# Designing a minibinder against the Proteus mirabilis surface lipoprotein assembly modifier

Target, the surface lipoprotein assembly modifier of Proteus mirabilis: IYAISYYYTLAENVQLVNQLNYYSSRKKNTLLNYQQYDIKTGVYYLLPKNWQVSLSLQYQFKSFNNYNPLLNKKREDNGFVFTTTIKNKAPIIWGFYPAIELSYTRRLSNVDWLYQHQQHEVLFKLEKQF

Starting binder: QPPPRRIQFIPKLLVYFTGDGRLVIEFRIRITNAPGDPDDFDDDRRRDDRDFDRGMDRWYDRVFRR

Computed backbone of the complex, before any changes:
Amino acid sequence: IYAISYYYTLAENVQLVNQLNYYSSRKKNTLLNYQQYDIKTGVYYLLPKNWQVSLSLQYQFKSFNNYNPLLNKKREDNGFVFTTTIKNKAPIIWGFYPAIELSYTRRLSNVDWLYQHQQHEVLFKLEKQF
Amino acid sequence: QPPPRRIQFIPKLLVYFTGDGRLVIEFRIRITNAPGDPDDFDDDRRRDDRDFDRGMDRWYDRVFRR
């Protein structure tokens, strides 16, 4: 994977982040190989008591290298993910760092009957350094 | 003639160690109308998001906590 990131401090407690990603799949079955381009932008706010809130939007474009005879198409997908995260940067729960993520995904495809979908996700996460 | 789409409710618990020795416990609730296993569509995105978030945490600590 290749990534270029740009970080900019908007205020003492506010950061803007932009990232471009490129990924090229190298699988033995060449029908499954693809190139993927991602653009992600996010804003991070540091709040009192080590809380952090972030909002991010990611756009993904995924282009398969070869025509797939089973699909009768050269598959191309695109989509976006909007994510809200709340976490604490200190280990306030028995040495664990807590986080909650909420996300919404909409994916489009020229093979829309199989790959087009929408998704909502809630993630509760605990991390502990040993 | 694809099969009709259904709304799926998929809870999942993951417990794992990262390469740098952190224990991670994740409980995930997913609501989707994807046909079949939506993890096949999203695995690359979630890998990239984890790497992105880790890089942001390291950068933030270096800039604002020093």

All structures and outcomes here are computed predictions that no experiment has tested.

## Phe41→Gln and Asp42→Ser

Q: In a binder loop, Phe41 rests against target Tyr115 and His117, and Asp42 forms a salt bridge with target Arg107. Does predicted binding rise after Phe41→Gln and Asp42→Ser?

A: No, it stays flat. Ser42 has no lasting contact, but Gln41 hydrogen-bonds to target Arg107, perhaps compensating. The starting binder remains the incumbent, the best design so far and the base for the next variant.

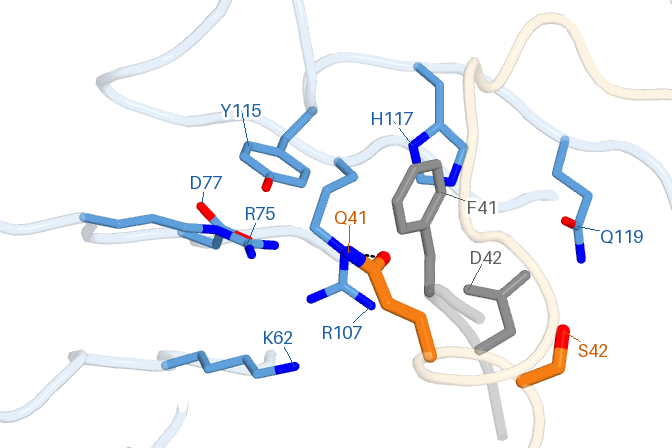
Phe41→Gln and Asp42→Ser, with old side chains gray, new ones orange, and target residues including Arg107, Tyr115 and His117 blue. Dashes in these pictures mark polar contacts in a single prediction; only those that persist from model to model count as bonds in the text.

## Ile25→Val and Asp53→Asn

Q: Ile25, in the binder's second strand, touches target Phe96 and pairs backbones with target Leu126. Asp53, in its helix, grazes target Tyr44. What's the verdict on Ile25→Val and Asp53→Asn?

A: Indifferent: no real change in predicted binding. Asn53 still grazes the tyrosine. Val25 keeps the pairing but loses target Phe96, so that contact seems dispensable here.

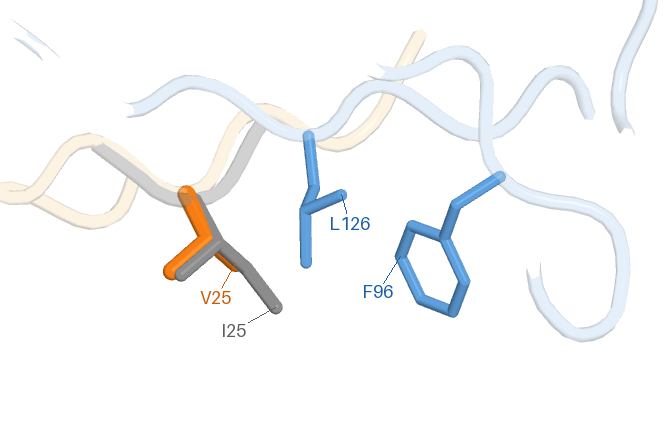
Ile25→Val beside target Phe96 and Leu126.

## Arg28→Lys and Pro38→Arg

Q: Binder strand residue Arg28 meets target Leu123 and salt-bridges to target Glu121, while loop residue Pro38 brushes target Gln119. Is binding weaker or stronger with Arg28→Lys and Pro38→Arg?

A: Neither, as modelled. Lys28 preserves the positive charge and the same contacts, which probably explains the tolerance. Arg38 finds no steady partner.

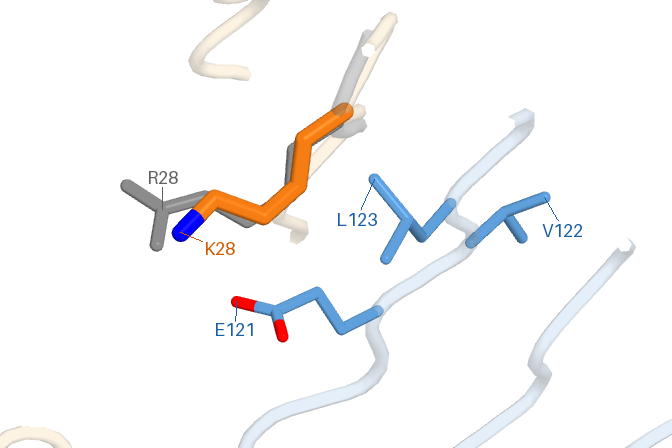
Arg28→Lys beside target Glu121 and Leu123.

## Ile31→Val and Arg65→Gly

Q: Binder strand residue Ile31 pairs with target His120, and helix residue Arg65 skims target Asn50. If I introduce Ile31→Val and Arg65→Gly, does binding go down?

A: No, it is predicted to hold steady. Val31 keeps the pairing, a backbone interaction, and Gly65 gives up only a marginal contact.

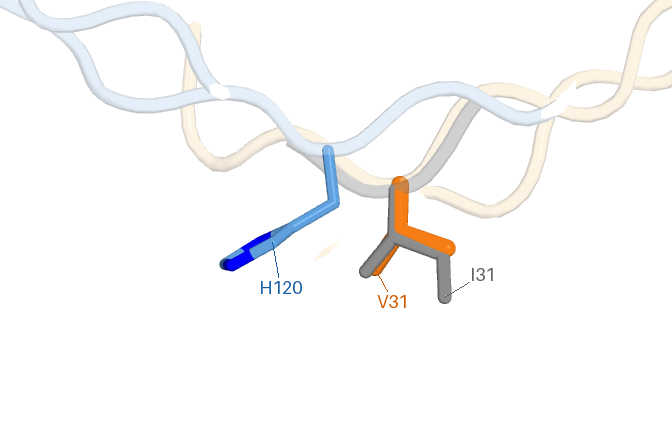
Ile31→Val beside target His120.

## Arg30→His and Trp59→Leu

Q: Binder strand residue Arg30 hydrogen-bonds to target Gln119 and salt-bridges to target Glu121. Helix residue Trp59 lies against target Tyr7 and Gln15. Does binding rise after Arg30→His and Trp59→Leu?

A: No, the prediction stays flat. His30 keeps both neighbours without the salt bridge, and Leu59 touches only target Gln15. Neither old side chain appears essential.

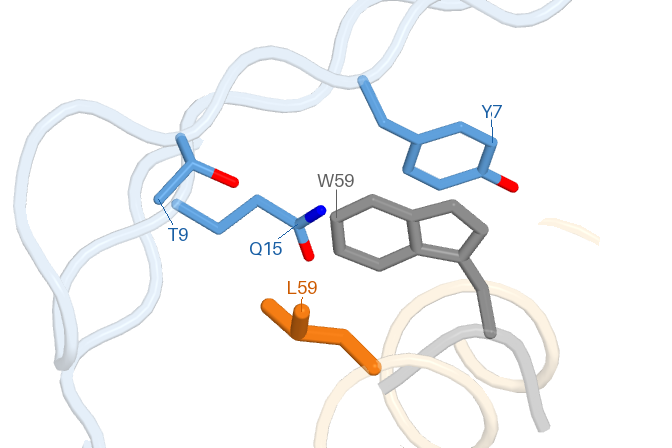
Trp59→Leu beside target Tyr7, Thr9 and Gln15.

## Ile25→Asn and Phe52→Met

Q: Binder Ile25 touches target Phe96, and helix residue Phe52 nestles among target Val17, Gln19, Lys40 and Tyr44. What's the verdict on Ile25→Asn and Phe52→Met?

A: Unfavorable: far weaker predicted binding. The binder cannot be placed reliably, so its new contacts are unknown. A polar residue in the strand, the loss of the aromatic ring, or both could be responsible.

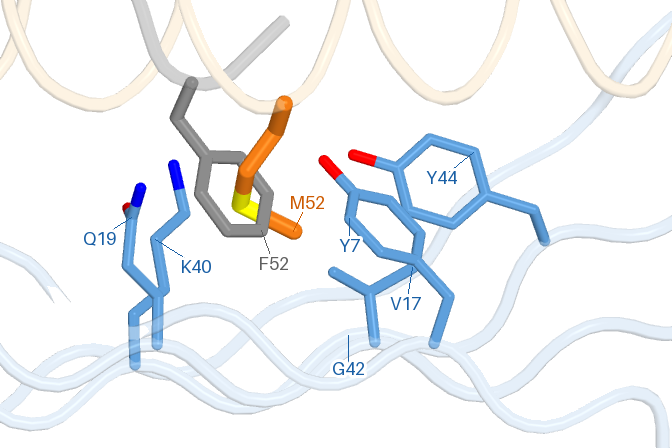
Phe52→Met with target Val17, Gln19, Lys40 and Tyr44.

## Asp44→Gln and Trp59→Phe

Q: On the binder helix, Asp44 hydrogen-bonds to target Tyr34, and Trp59 meets target Tyr7 and Gln15. Is binding weaker or stronger with Asp44→Gln and Trp59→Phe?

A: Stronger, as predicted, and this variant becomes the incumbent. Gln44 keeps that bond, adds one to target Gln36 and touches target Tyr23. Phe59 settles among target Asn13, Val14, Gln15, Tyr44 and Leu46. The longer amide may reach further and the smaller ring fit better, but their contributions cannot be separated.

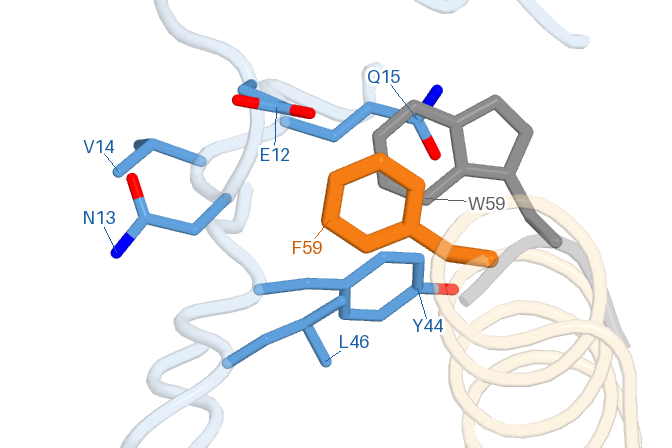
Trp59→Phe, with the old binder overlaid on the new pose, near target Asn13, Val14, Gln15, Tyr44 and Leu46.

## Thr32→Asn and Arg58→Phe

Q: Binder strand residue Thr32 bonds to the backbone of target Gln118 and touches target Gln119. Helix residue Arg58 grazes target Tyr7. If I introduce Thr32→Asn and Arg58→Phe, does binding go down?

A: Yes, predicted binding drops. Asn32 bonds to target Gln119 instead, and Phe58 finds no steady partner. Losing the bond to the backbone may loosen the strand's end, though the unpartnered ring could also cost something.

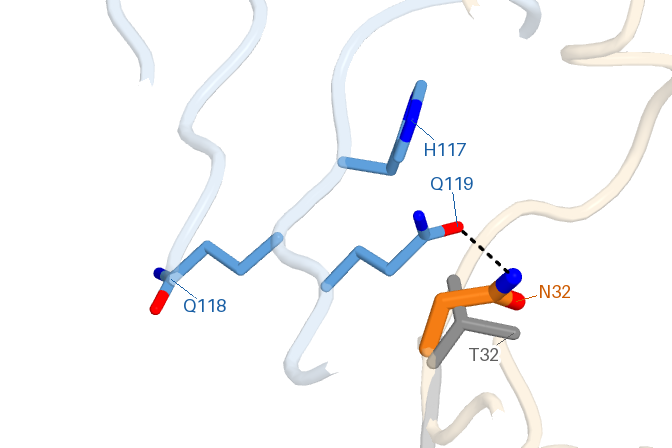
Thr32→Asn beside target His117, Gln118 and Gln119.

## Leu23→Ala and Asp57→Tyr

Q: Binder strand residue Leu23 lies against target Phe96 and Phe130. Helix residue Asp57 salt-bridges to target Lys87 and Lys89, near target Glu127. Does binding rise after Leu23→Ala and Asp57→Tyr?

A: No, it is predicted to fall. Ala23 keeps its backbone pairing but reaches neither ring. Tyr57 touches target Lys89 and hydrogen-bonds to target Glu127, apparently too little to repay the lost packing and salt bridges.

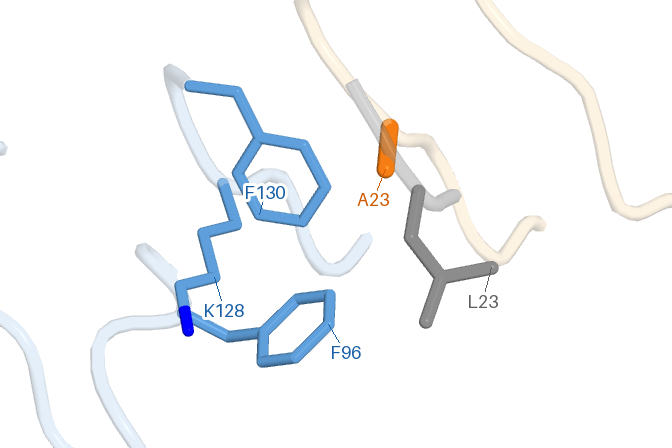
Leu23→Ala beside target Phe96, Lys128 and Phe130.

## Asp53→Ser and Gly55→Met

Q: In the incumbent's helix, Asp53 salt-bridges to target Lys87 near target Glu127, and Gly55 brushes target Tyr44. What's the verdict on Asp53→Ser and Gly55→Met?

A: Unfavorable: weaker computed binding. Met55 reaches target Tyr7 and Val17, but Ser53 only skims target Tyr44 and Lys87. The lost salt bridge may outweigh the added packing.

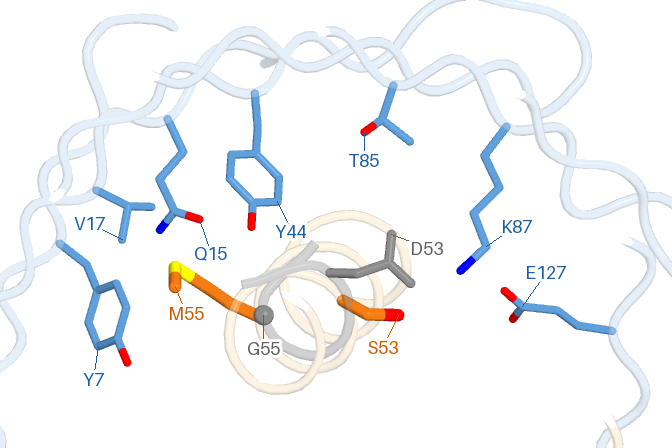
Gly55→Met and Asp53→Ser with target Tyr7, Val17, Tyr44 and Lys87.

## Ile31→Val and Phe41→Tyr

Q: Binder Ile31 pairs with target His120, and loop residue Phe41 now leans on target Gln60 and Arg107. Is binding weaker or stronger with Ile31→Val and Phe41→Tyr?

A: Neither, by prediction. Val31 again keeps the pairing. Tyr41 touches target Lys62 and Arg107 and hydrogen-bonds to target Asp77, a gain possibly offset as binder Arg46 loses its salt bridge to target Glu121.

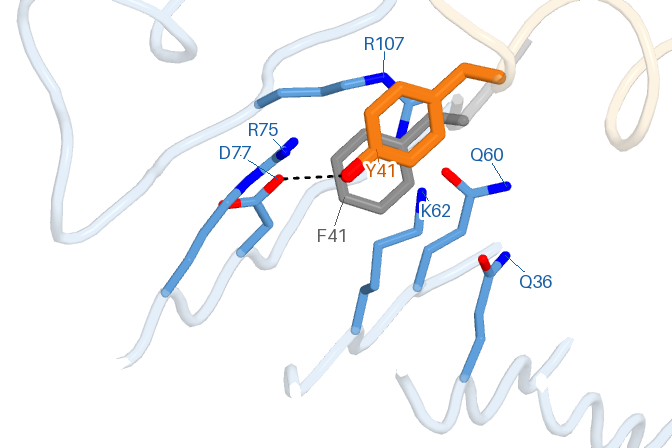
Phe41→Tyr beside target Gln60, Lys62, Asp77 and Arg107.

## Ile25→Arg and Phe52→Leu

Q: Binder Ile25 touches target Phe96, while Phe52 now covers target Val17, Lys40, Gly42, Tyr44 and Ser56. If I introduce Ile25→Arg and Phe52→Leu, does binding go down?

A: Yes, predicted binding drops sharply. Arg25 keeps the old contacts but brings charge to a nonpolar spot. Leu52 loses target Gly42 and Ser56 and the hydrogen bond to target Tyr44. A ring may fill the space over that glycine better, but either substitution could explain the drop.

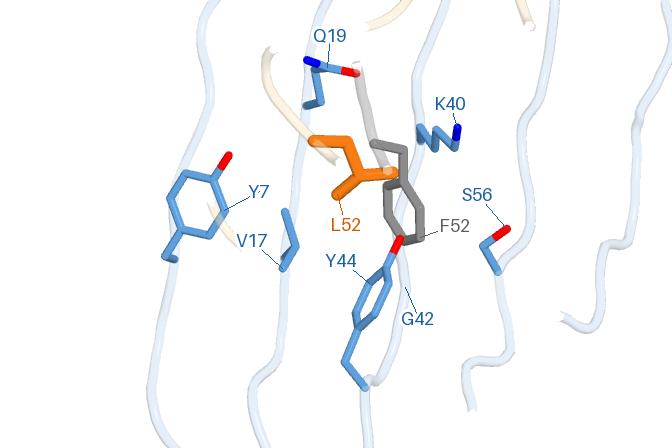
Phe52→Leu beside target Val17, Lys40, Gly42, Tyr44 and Ser56.

## Asn33→Gln and Phe59→Leu

Q: Binder loop residue Asn33 touches target His117 and grips the backbone of target Gln118. Binder Phe59 occupies the patch around target Tyr44 and Leu46. Does binding rise after Asn33→Gln and Phe59→Leu?

A: No, predicted binding falls steeply, leaving no trustworthy pose to inspect. Leucine at binder position 59 is tolerated in an earlier variant, so suspicion leans toward the longer Gln33, although the backgrounds differ.

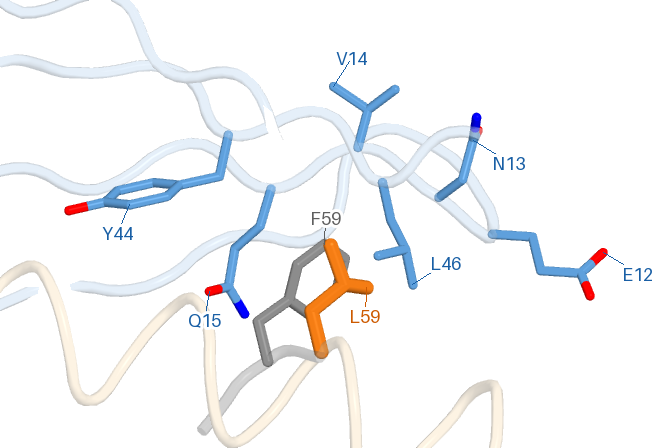
Phe59→Leu with target Asn13, Gln15, Tyr44 and Leu46.

## Leu23→Tyr and Arg46→Glu

Q: Binder Leu23 meets target Phe96 and Phe130, and helix residue Arg46 salt-bridges to target Glu121. What's the verdict on Leu23→Tyr and Arg46→Glu?

A: Unfavorable: weaker modelled binding. Tyr23 still meets both rings, while Glu46 has no steady contact. Reversing the charge opposite an acidic residue is a plausible cause, though tyrosine's bulk may contribute.

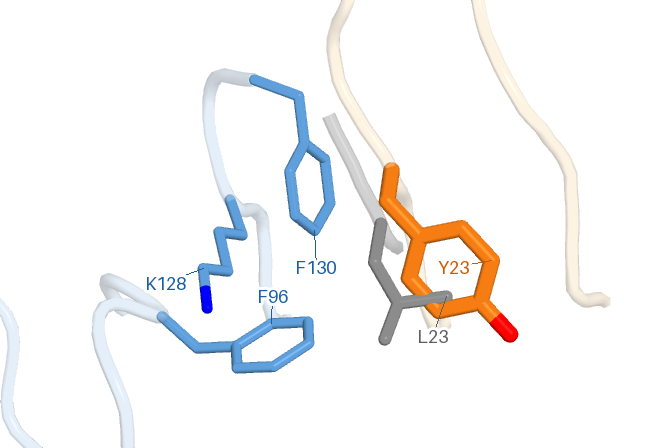
Leu23→Tyr beside target Phe96, Lys128 and Phe130.

## Asp20→Asn and Gln44→His

Q: Binder loop residue Asp20 makes a backbone hydrogen bond to target Gln129. Binder Gln44 touches target Tyr23 and bonds to target Tyr34 and Gln36. Is binding weaker or stronger with Asp20→Asn and Gln44→His?

A: Neither, as computed. Asn20 keeps its bond, and His44 loses only target Gln36. New bonds from binder Arg45 to target Ser103 and Thr105 may compensate.

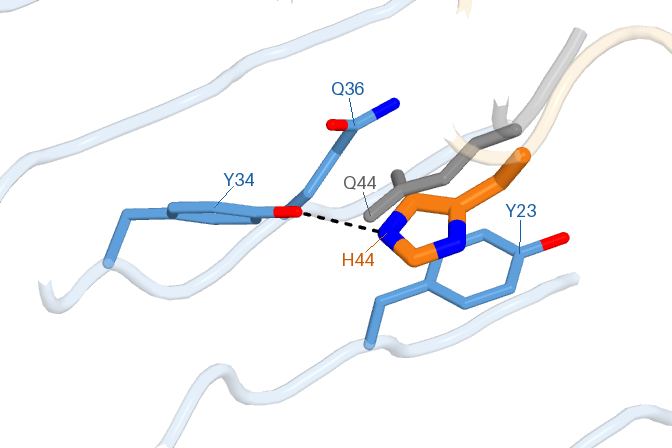
Gln44→His beside target Tyr23, Tyr34 and Gln36.

## Asn33→Asp and Val63→Ile

Q: Binder Asn33 engages target His117 and Gln118, and helix residue Val63 touches target Leu46. If I introduce Asn33→Asp and Val63→Ile, does binding go down?

A: Yes, it is expected to drop. Asp33 keeps the old contacts, but Ile63 leaves target Leu46, and binder Phe52 slips off target Gly42. A shifted helix or the loop's new charge may be the cause.

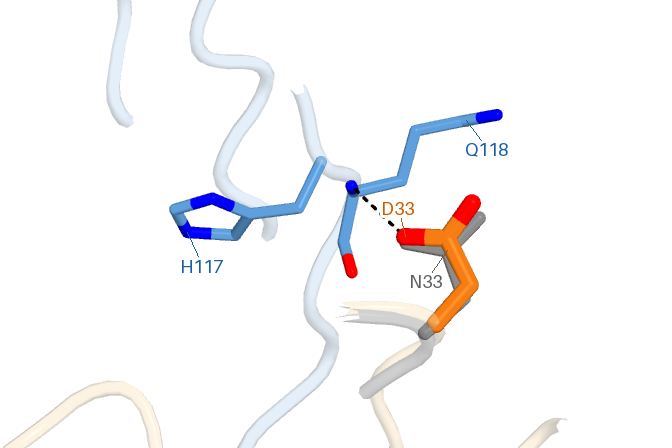
Asn33→Asp beside target His117 and Gln118.

## Phe27→Arg and Asn33→Phe

Q: Binder strand residue Phe27 pairs with and lies against target Phe124. Binder Asn33 touches target His117, and its side chain bonds to the backbone of target Gln118. Does binding rise after Phe27→Arg and Asn33→Phe?

A: No, the predicted fall is large. Both keep their backbone pairing, but Arg27 loses the aromatic packing, and Phe33 moves to target His120 without the side-chain bond. Binder Arg5 also releases target Asp112 and Gln116. Backbone pairing alone seems insufficient.

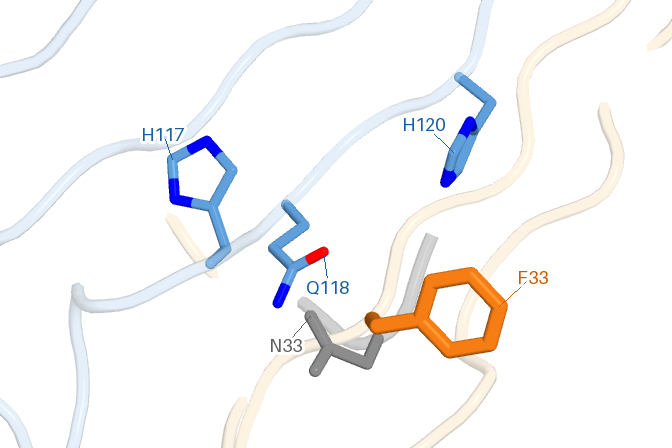
Asn33→Phe beside target His117, Gln118 and His120.

## Arg30→Asn and Asp48→Gln

Q: Binder Arg30 touches target Gln119 and salt-bridges to target Glu121. Helix residue Asp48 bonds to target Tyr23 and Gln58 but sits near the like charge of target Asp38. What's the verdict on Arg30→Asn and Asp48→Gln?

A: Favorable: stronger predicted binding, making this the incumbent. Asn30 hydrogen-bonds to target Gln119 and Glu121, and Gln48 to target Asp38 and Gln58. Turning repulsion into a hydrogen bond probably helps, though neither substitution is tested alone.

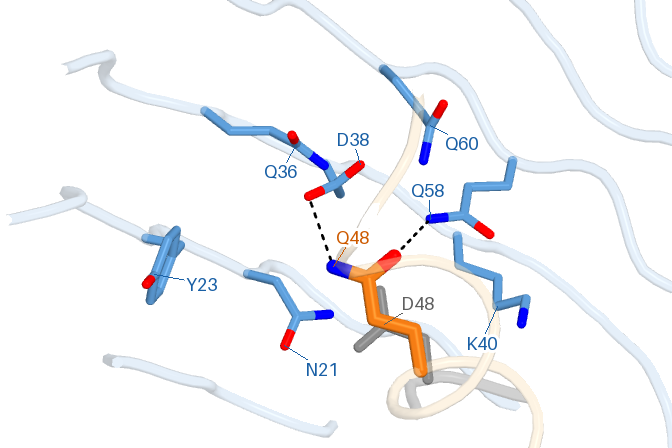
Asp48→Gln beside target Tyr23, Asp38 and Gln58.

## Arg30→Asn, Asp44→Gln, Asp48→Gln and Trp59→Phe together

The best design overall carries these substitutions and is predicted to bind far better than the starting binder.

Final binder: QPPPRRIQFIPKLLVYFTGDGRLVIEFRINITNAPGDPDDFDDQRRRQDRDFDRGMDRFYDRVFRR

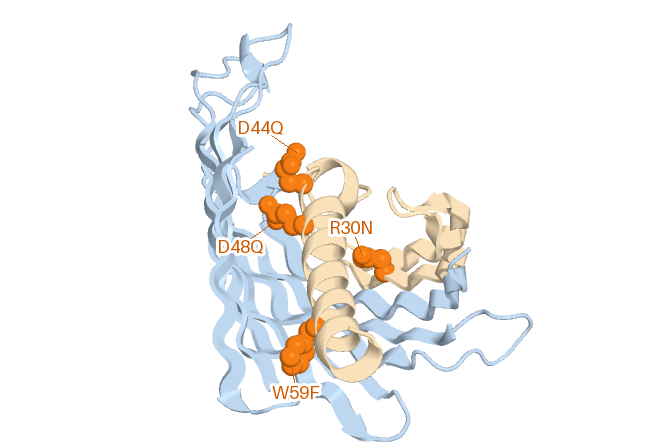
The whole final complex, with the target pale blue, the binder pale orange and the changed side chains as orange spheres.

The predictions favor a binder strand paired along target residues 118 to 128, plus a helix lying across the target's sheet. Since substitutions come in pairs, preferences at single positions are inferences.

Along the binder strand, they favor nonpolar Leu23, Ile25 (or valine) and Phe27 near the target's phenylalanines, followed by the compact hydrogen-bonding Asn30, Thr32 and loop residue Asn33. On the binder helix, they favor neutral polar side chains at 44 and 48, phenylalanines at 52 and 59, and complementary charges: Arg46 for target Glu121, and Asp53 and Asp57 for the patch of target Lys87 and Lys89.

In the binder, they argue against polar or charged residues at 25 and 27, alanine or tyrosine at 23, replacing Asn33 or Phe52, removing those helix charges, and leaving an acid facing target Asp38.